Biochemist: The target is CutA, a divalent-cation tolerance protein from Arcobacteraceae, and the binder is a nanobody.

Target sequence: MKTTIVKTTCNKLKEAKNLSKILLDKKLAACIQIEKIVSLYNWQDKLYEEDEFLLNIKTRKDLFKKVRKTIIKNHSYKVPQVTELEISNISKEYFNYILENTKKIKS

Starting nanobody: QVQLVESGGGLVQVGGSLRLSCVVSGSTFSDISVGWYRQAPGKRREMVADITPGGIPDYAGSVKGRFTISRDNAKKTSYLQMNNVKPEDTGVYYCRLLIWPGYWGQGTQVTVSS

The predicted pose of the binder on its target:
Amino acid sequence: MKTTIVKTTCNKLKEAKNLSKILLDKKLAACIQIEKIVSLYNWQDKLYEEDEFLLNIKTRKDLFKKVRKTIIKNHSYKVPQVTELEISNISKEYFNYILENTKKIKS
Amino acid sequence: QVQLVESGGGLVQVGGSLRLSCVVSGSTFSDISVGWYRQAPGKRREMVADITPGGIPDYAGSVKGRFTISRDNAKKTSYLQMNNVKPEDTGVYYCRLLIWPGYWGQGTQVTVSS
Repeated sequence: MKTTIVKTTCNKLKEAKNLSKILLDKKLAACIQIEKIVSLYNWQDKLYEEDEFLLNIKTRKDLFKKVRKTIIKNHSYKVPQVTELEISNISKEYFNYILENTKKIKS
Repeated sequence: QVQLVESGGGLVQVGGSLRLSCVVSGSTFSDISVGWYRQAPGKRREMVADITPGGIPDYAGSVKGRFTISRDNAKKTSYLQMNNVKPEDTGVYYCRLLIWPGYWGQGTQVTVSS
């Protein structure tokens, strides 16, 4: 079993919290940490800088597709970023916590 | 190419009203949330209001009860009605389509004078 951190961003803290609650209620994540970040990017050859909220979603790797679908369905952005970073090393007790607090995949 | 053009900015006295418009071309509109943001000198852009495709608004606490966001999907246009304006409402107002990343207008200046 592999564990991963799924990442997405929201433009409002209230939305980040609501999305987190949906994922936790569905047992698609064990723990979600929200950080205030600054996003820098180019659009039409101009640099933009805006405040956002980054969700770090601790879950099993085999749940990624369900997590992604849930994020896209419930996100205010029409095309939100959804990426993952596979966890290379994890403490045994935290690994067990993730397994115990996430749903088994059915078919 | 997607374009968003804000208009309706200008000078307004404290307690006054102003209506901003954002016209979108080169993209679908009716299935995308629209946001209004503002930027004061030396500060980052902040969300002011947004509105879902179905017309459900959300507001920053600082403007709730004073500003009203709306949309006209047939005209691909969003409006921001600013009532009872305060000095802290001064800044450049931008509209955006909530498609990450980007999709910003050029901005319209609002200046609140006493």

Where do they meet?

Structural biologist: On target strands bearing Y41, W43, Y48 and the acidic run E49 to E52, and on loops bearing N11, K12 and S76 to V79. Numbering is sequential along each chain, not antibody-style. All structures and binding effects here are computed, not measured.

Biochemist: Does I99->L with W100->F, in CDR3, bind more tightly or loosely than the start, our reference?

Structural biologist: More loosely, by prediction. Residue 99 shifts from target V79 to K78. W100 lay against target Y41, E52 and Y77, whereas phenylalanine only grazes V79. Binder G102 gains a backbone hydrogen bond to target W43, apparently too little to compensate. Neither substitution is isolated.

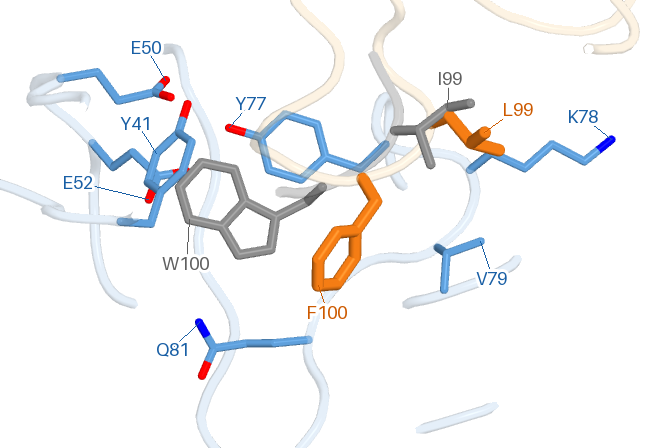
I99->L and W100->F near target Y41, Y77 and V79, with old side chains gray, new ones orange and target residues blue. Here and below, any dashes link polar atoms that lie close in one sampled model; the discussion ignores those that don't recur across predictions.

Biochemist: Does D50->L in CDR2, with P101->N, improve the fit?

Structural biologist: No, predicted binding is about unchanged. D50's salt bridge to target K12 goes, and leucine just brushes S76. Asparagine rests on target Y41 as proline did, while binder I99 gains a backbone hydrogen bond to K78. Losses and gains may cancel.

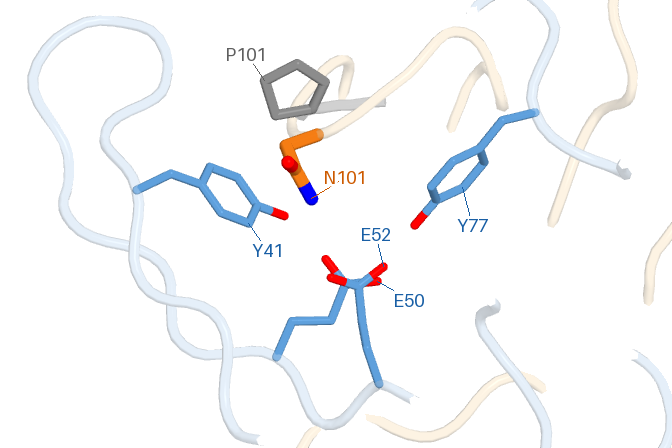
P101->N beside target Y41 and E52.

Biochemist: Does L98->I, in CDR3, impair binding?

Structural biologist: Yes, severely in the prediction. Leucine sits against target S76 and Y77 and pairs its backbone with K78. Isoleucine yields no reliable pose; branching next to the backbone might disturb that pairing.

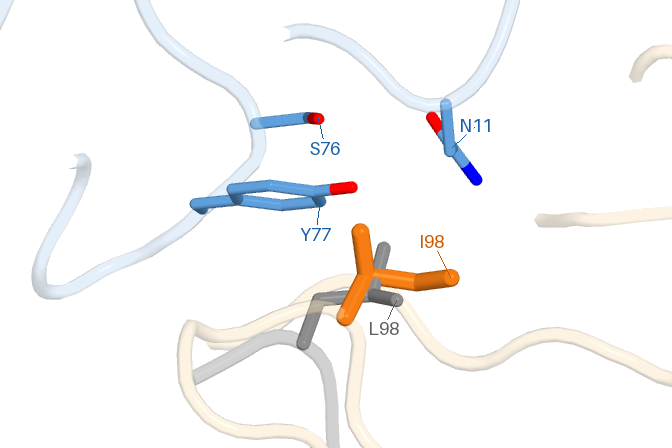
L98->I near target N11, S76 and Y77.

Biochemist: Is R96->W, also in CDR3, better or worse?

Structural biologist: Far worse, as modelled. Arginine forms a salt bridge with target E50, and with tryptophan the binder cannot be placed confidently. A bulky, neutral ring probably suits this polar spot poorly.

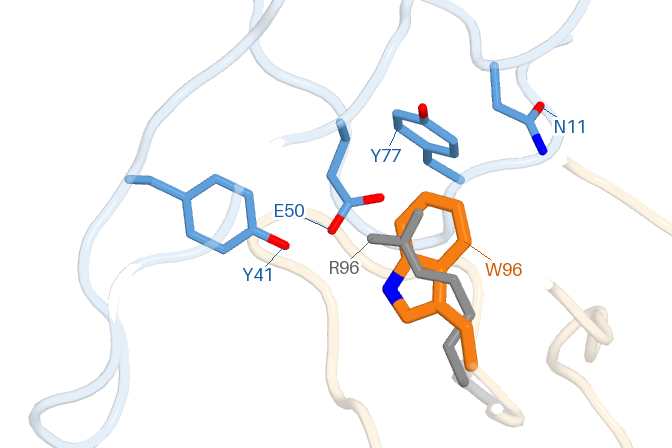
R96->W near target Y41, E50 and Y77.

Biochemist: Up, down or flat for L98->Y?

Structural biologist: Predicted binding goes up. Tyrosine keeps leucine's contacts with target S76, Y77 and K78 and adds a hydrogen bond to N11. The ring seems to preserve packing while carrying a hydroxyl to a polar partner. This becomes the reference.

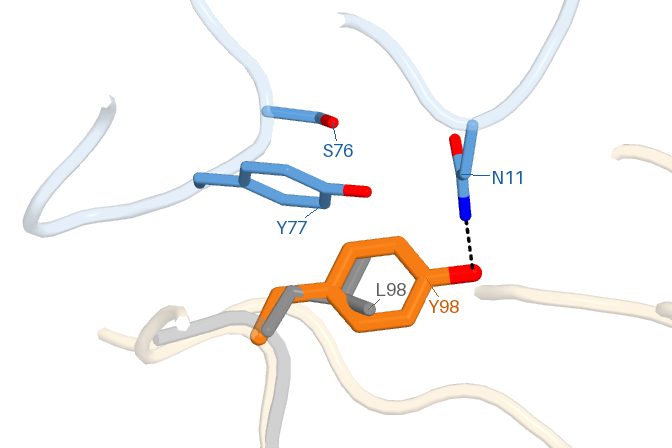
L98->Y beside target N11, S76 and Y77.

Biochemist: Is G102->M with Y103->R, in CDR3, a gain or a loss?

Structural biologist: A large predicted loss. Glycine hardly met target Y41 and W43; methionine presses against Y41 and Y77, while arginine takes over tyrosine's contact with W43. Binder W100 loses target Y77, and P101 loses Y41. Methionine may displace its neighbours, though arginine could also be responsible.

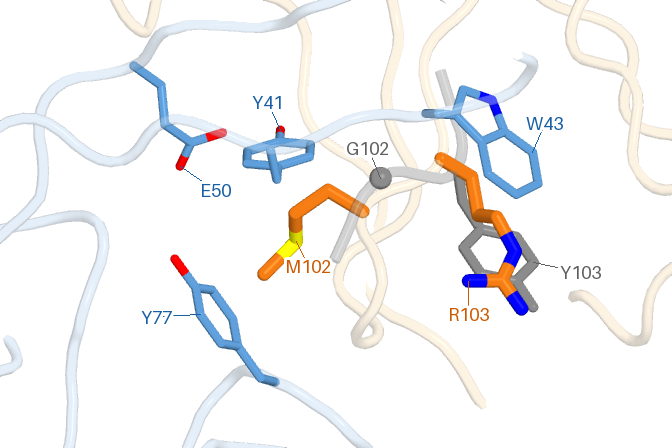
G102->M and Y103->R near target Y41, W43 and Y77.

Biochemist: Tighter or looser with D31->N, in CDR1, plus G102->A?

Structural biologist: Much looser, the model suggests. No dependable pose emerges. Asparagine lacks the charge for D31's salt bridge to target K78, and alanine adds a methyl near Y41 and W43. Either could matter.

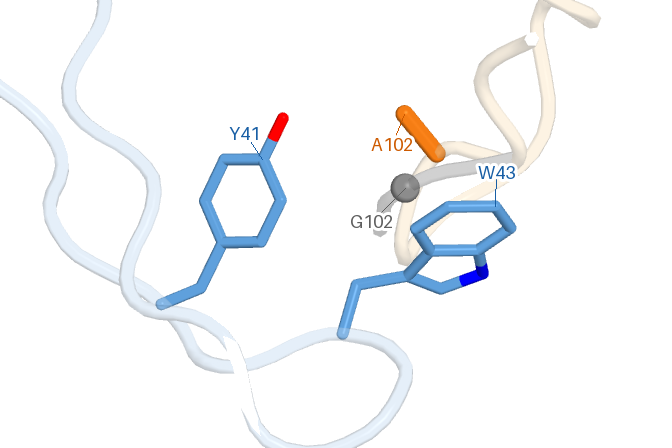
G102->A near target Y41 and W43.

Biochemist: Does D50->T improve complementarity?

Structural biologist: No, computed binding worsens greatly. The salt bridge to target K12 becomes a hydrogen bond, binder M47 loses K12, and Y98 loses S76. Since the leucine variant tolerated losing the charge, albeit alongside another substitution, these neighbouring losses may matter more.

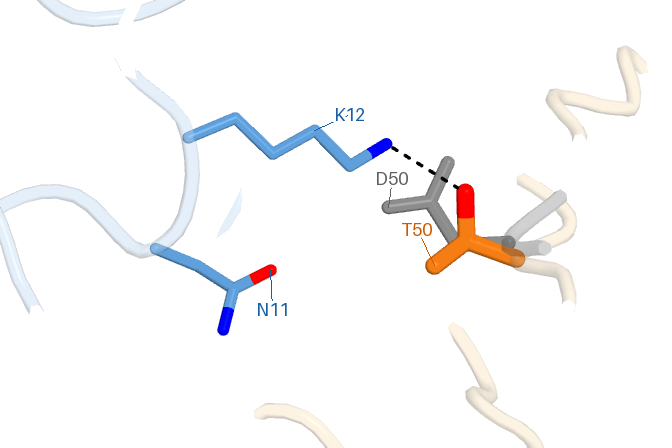
D50->T beside target N11 and K12.

Biochemist: Does Y98->R impair binding?

Structural biologist: Yes, the predicted drop is large. Arginine retains the hydrogen bond to target N11, the Y77 contact and the backbone pairing with K78. But it leaves S76, and binder M47 loses target K12. Reaching N11 appears insufficient; tyrosine's shape and neutrality may count too.

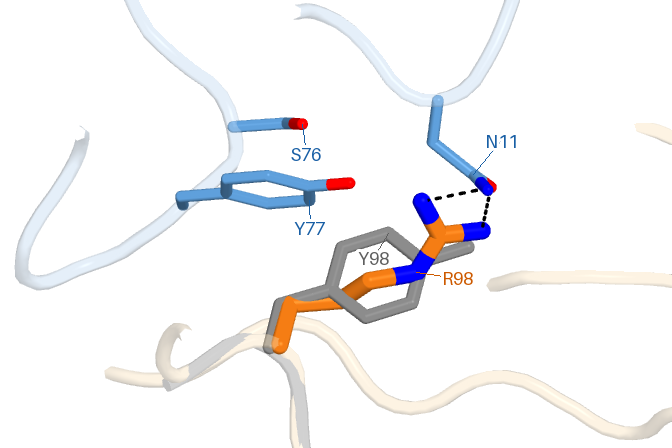
Y98->R beside target N11, S76 and Y77.

Biochemist: Better or worse with W100->L and P101->K?

Structural biologist: Better, by prediction. Tryptophan lay on target Y41 and Y77; leucine settles against V79. Lysine keeps proline's Y41 contact and adds a salt bridge to E52. Binder I99 gains backbone hydrogen bonds to K78 and V79, and R96 gains a hydrogen bond to Y77. The loop seems to reseat, though neither substitution can be credited alone. Both join Y98 in the new reference.

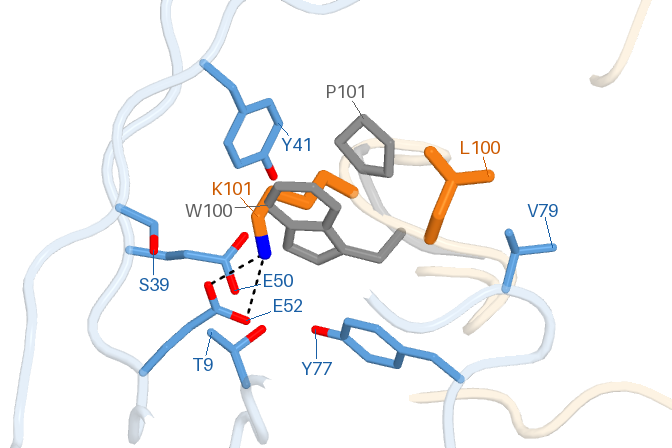
W100->L and P101->K near target Y41, E52, Y77 and V79.

Biochemist: Up, down or flat for D31->E?

Structural biologist: Flat, as computed. Aspartate's salt bridge to target K78 dwindles to a glancing contact with the longer glutamate, so that bridge seems dispensable here. D31 stays.

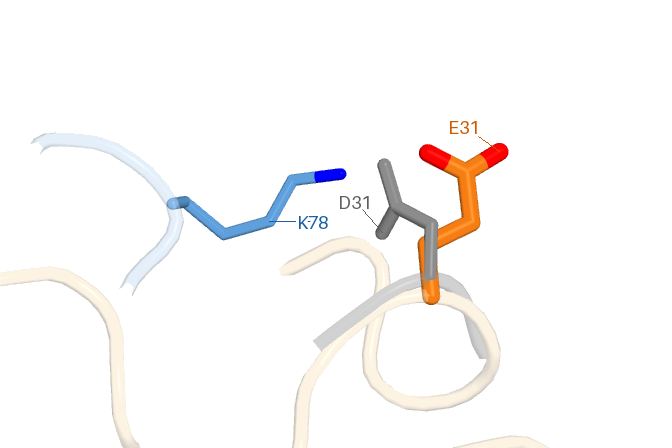
D31->E beside target K78.

Biochemist: Is D58->W, in CDR2, a gain or a loss?

Structural biologist: Seemingly neither, in the model. Salt bridges to target K12 and K14 give way to a ring lying against K12. Binder M47 gains contact with target N11, while Y37 loses its hydrogen bond there. Packing may offset the lost charge pairs. D58 stays.

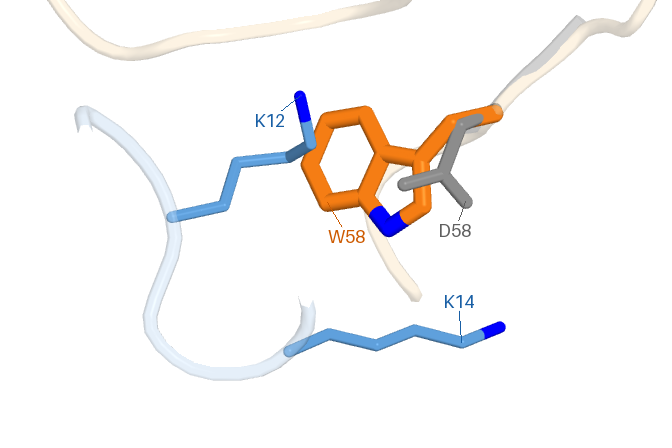
D58->W beside target K12 and K14.

Biochemist: Does G102->S bind more tightly or loosely?

Structural biologist: Far more loosely, by prediction. Glycine's backbone hydrogen-bonds to target Y41; serine's switches to W43, against which it also packs. Binder R96 loses its hydrogen bond to Y41, although K101 and W104 gain backbone bonds. Every variant replacing G102 has fared badly, and this one isolates it, suggesting the loop needs glycine's small size or flexibility.

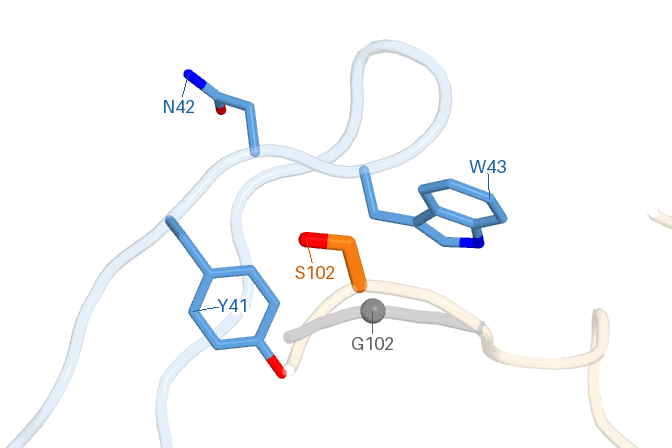
G102->S near target Y41 and W43.

Biochemist: Does Y103->F improve the fit?

Structural biologist: No, modelled binding stays about level. Both rings only skim target W43, so the hydroxyl appears to add little.

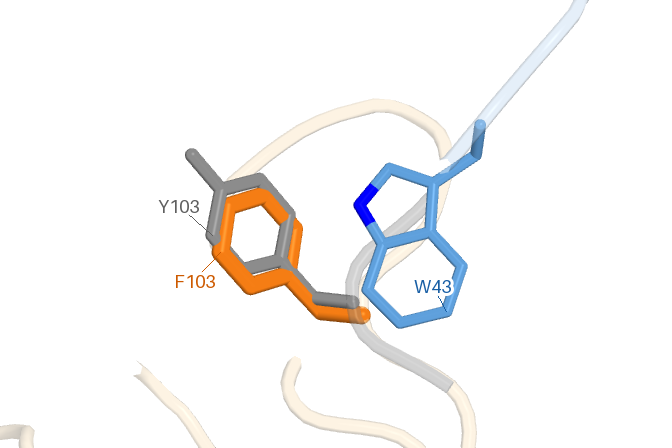
Y103->F beside target W43.

Biochemist: Does Y103->W impair binding?

Structural biologist: No, it is predicted to remain intact. The larger ring makes the same marginal contact with target W43, so extra bulk apparently buys nothing. Y103 stays.

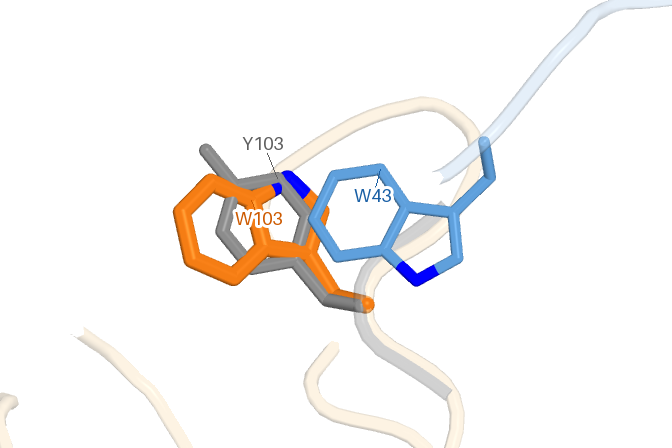
Y103->W beside target W43.

Biochemist: Is R96->K better or worse?

Structural biologist: About equal, as computed. Arginine's salt bridge to target E50 and hydrogen bonds to Y41 and Y77 disappear, and lysine simply rests on Y77. The contacts don't explain this tolerance, though a slender, positive side chain may suffice where tryptophan did not. R96 stays.

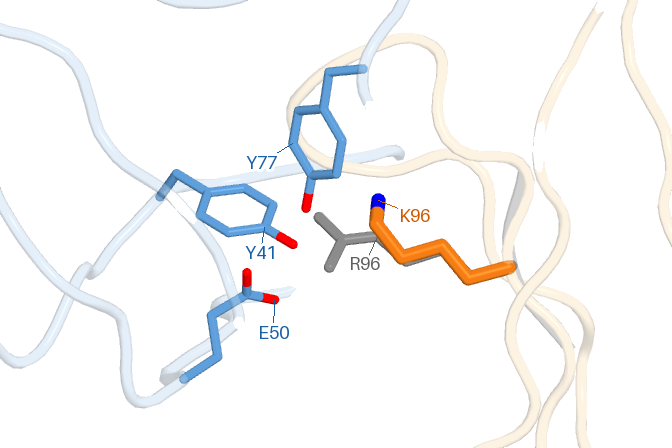
R96->K near target Y41, E50 and Y77.

Biochemist: Which design is best overall?

Structural biologist: The one carrying L98->Y, W100->L and P101->K. It is predicted to bind far better than the start, with a confidently modelled interface.

Final sequence: QVQLVESGGGLVQVGGSLRLSCVVSGSTFSDISVGWYRQAPGKRREMVADITPGGIPDYAGSVKGRFTISRDNAKKTSYLQMNNVKPEDTGVYYCRLYILKGYWGQGTQVTVSS

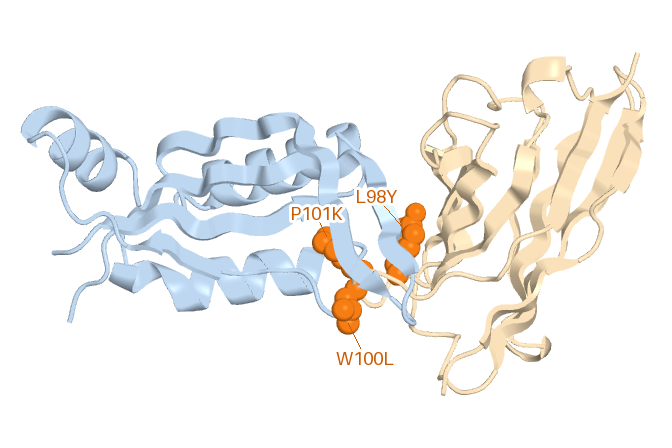
The final complex, with the target pale blue, the binder pale orange and side chains that differ from the start as orange spheres.

Biochemist: What does this target want from a binder?

Structural biologist: The predictions favor a CDR3 that pairs its backbone with target K78 and V79. They favor tyrosine at binder 98, spanning target N11, S76 and Y77; leucine at 100 together with lysine at 101, meeting V79 and E52; glycine at 102; and arginine or lysine at 96. Framework Y37, R44, R45, M47 and W104 also contact the target, but no variant substitutes them.

Binder aspartates 31, 50 and 58 meet target lysines, yet each salt bridge is lost in some variant at little predicted cost, and 103 accepts tyrosine, phenylalanine or tryptophan. The predictions argue against isoleucine or arginine at 98, tryptophan at 96, threonine at 50, and adding a side chain at 102.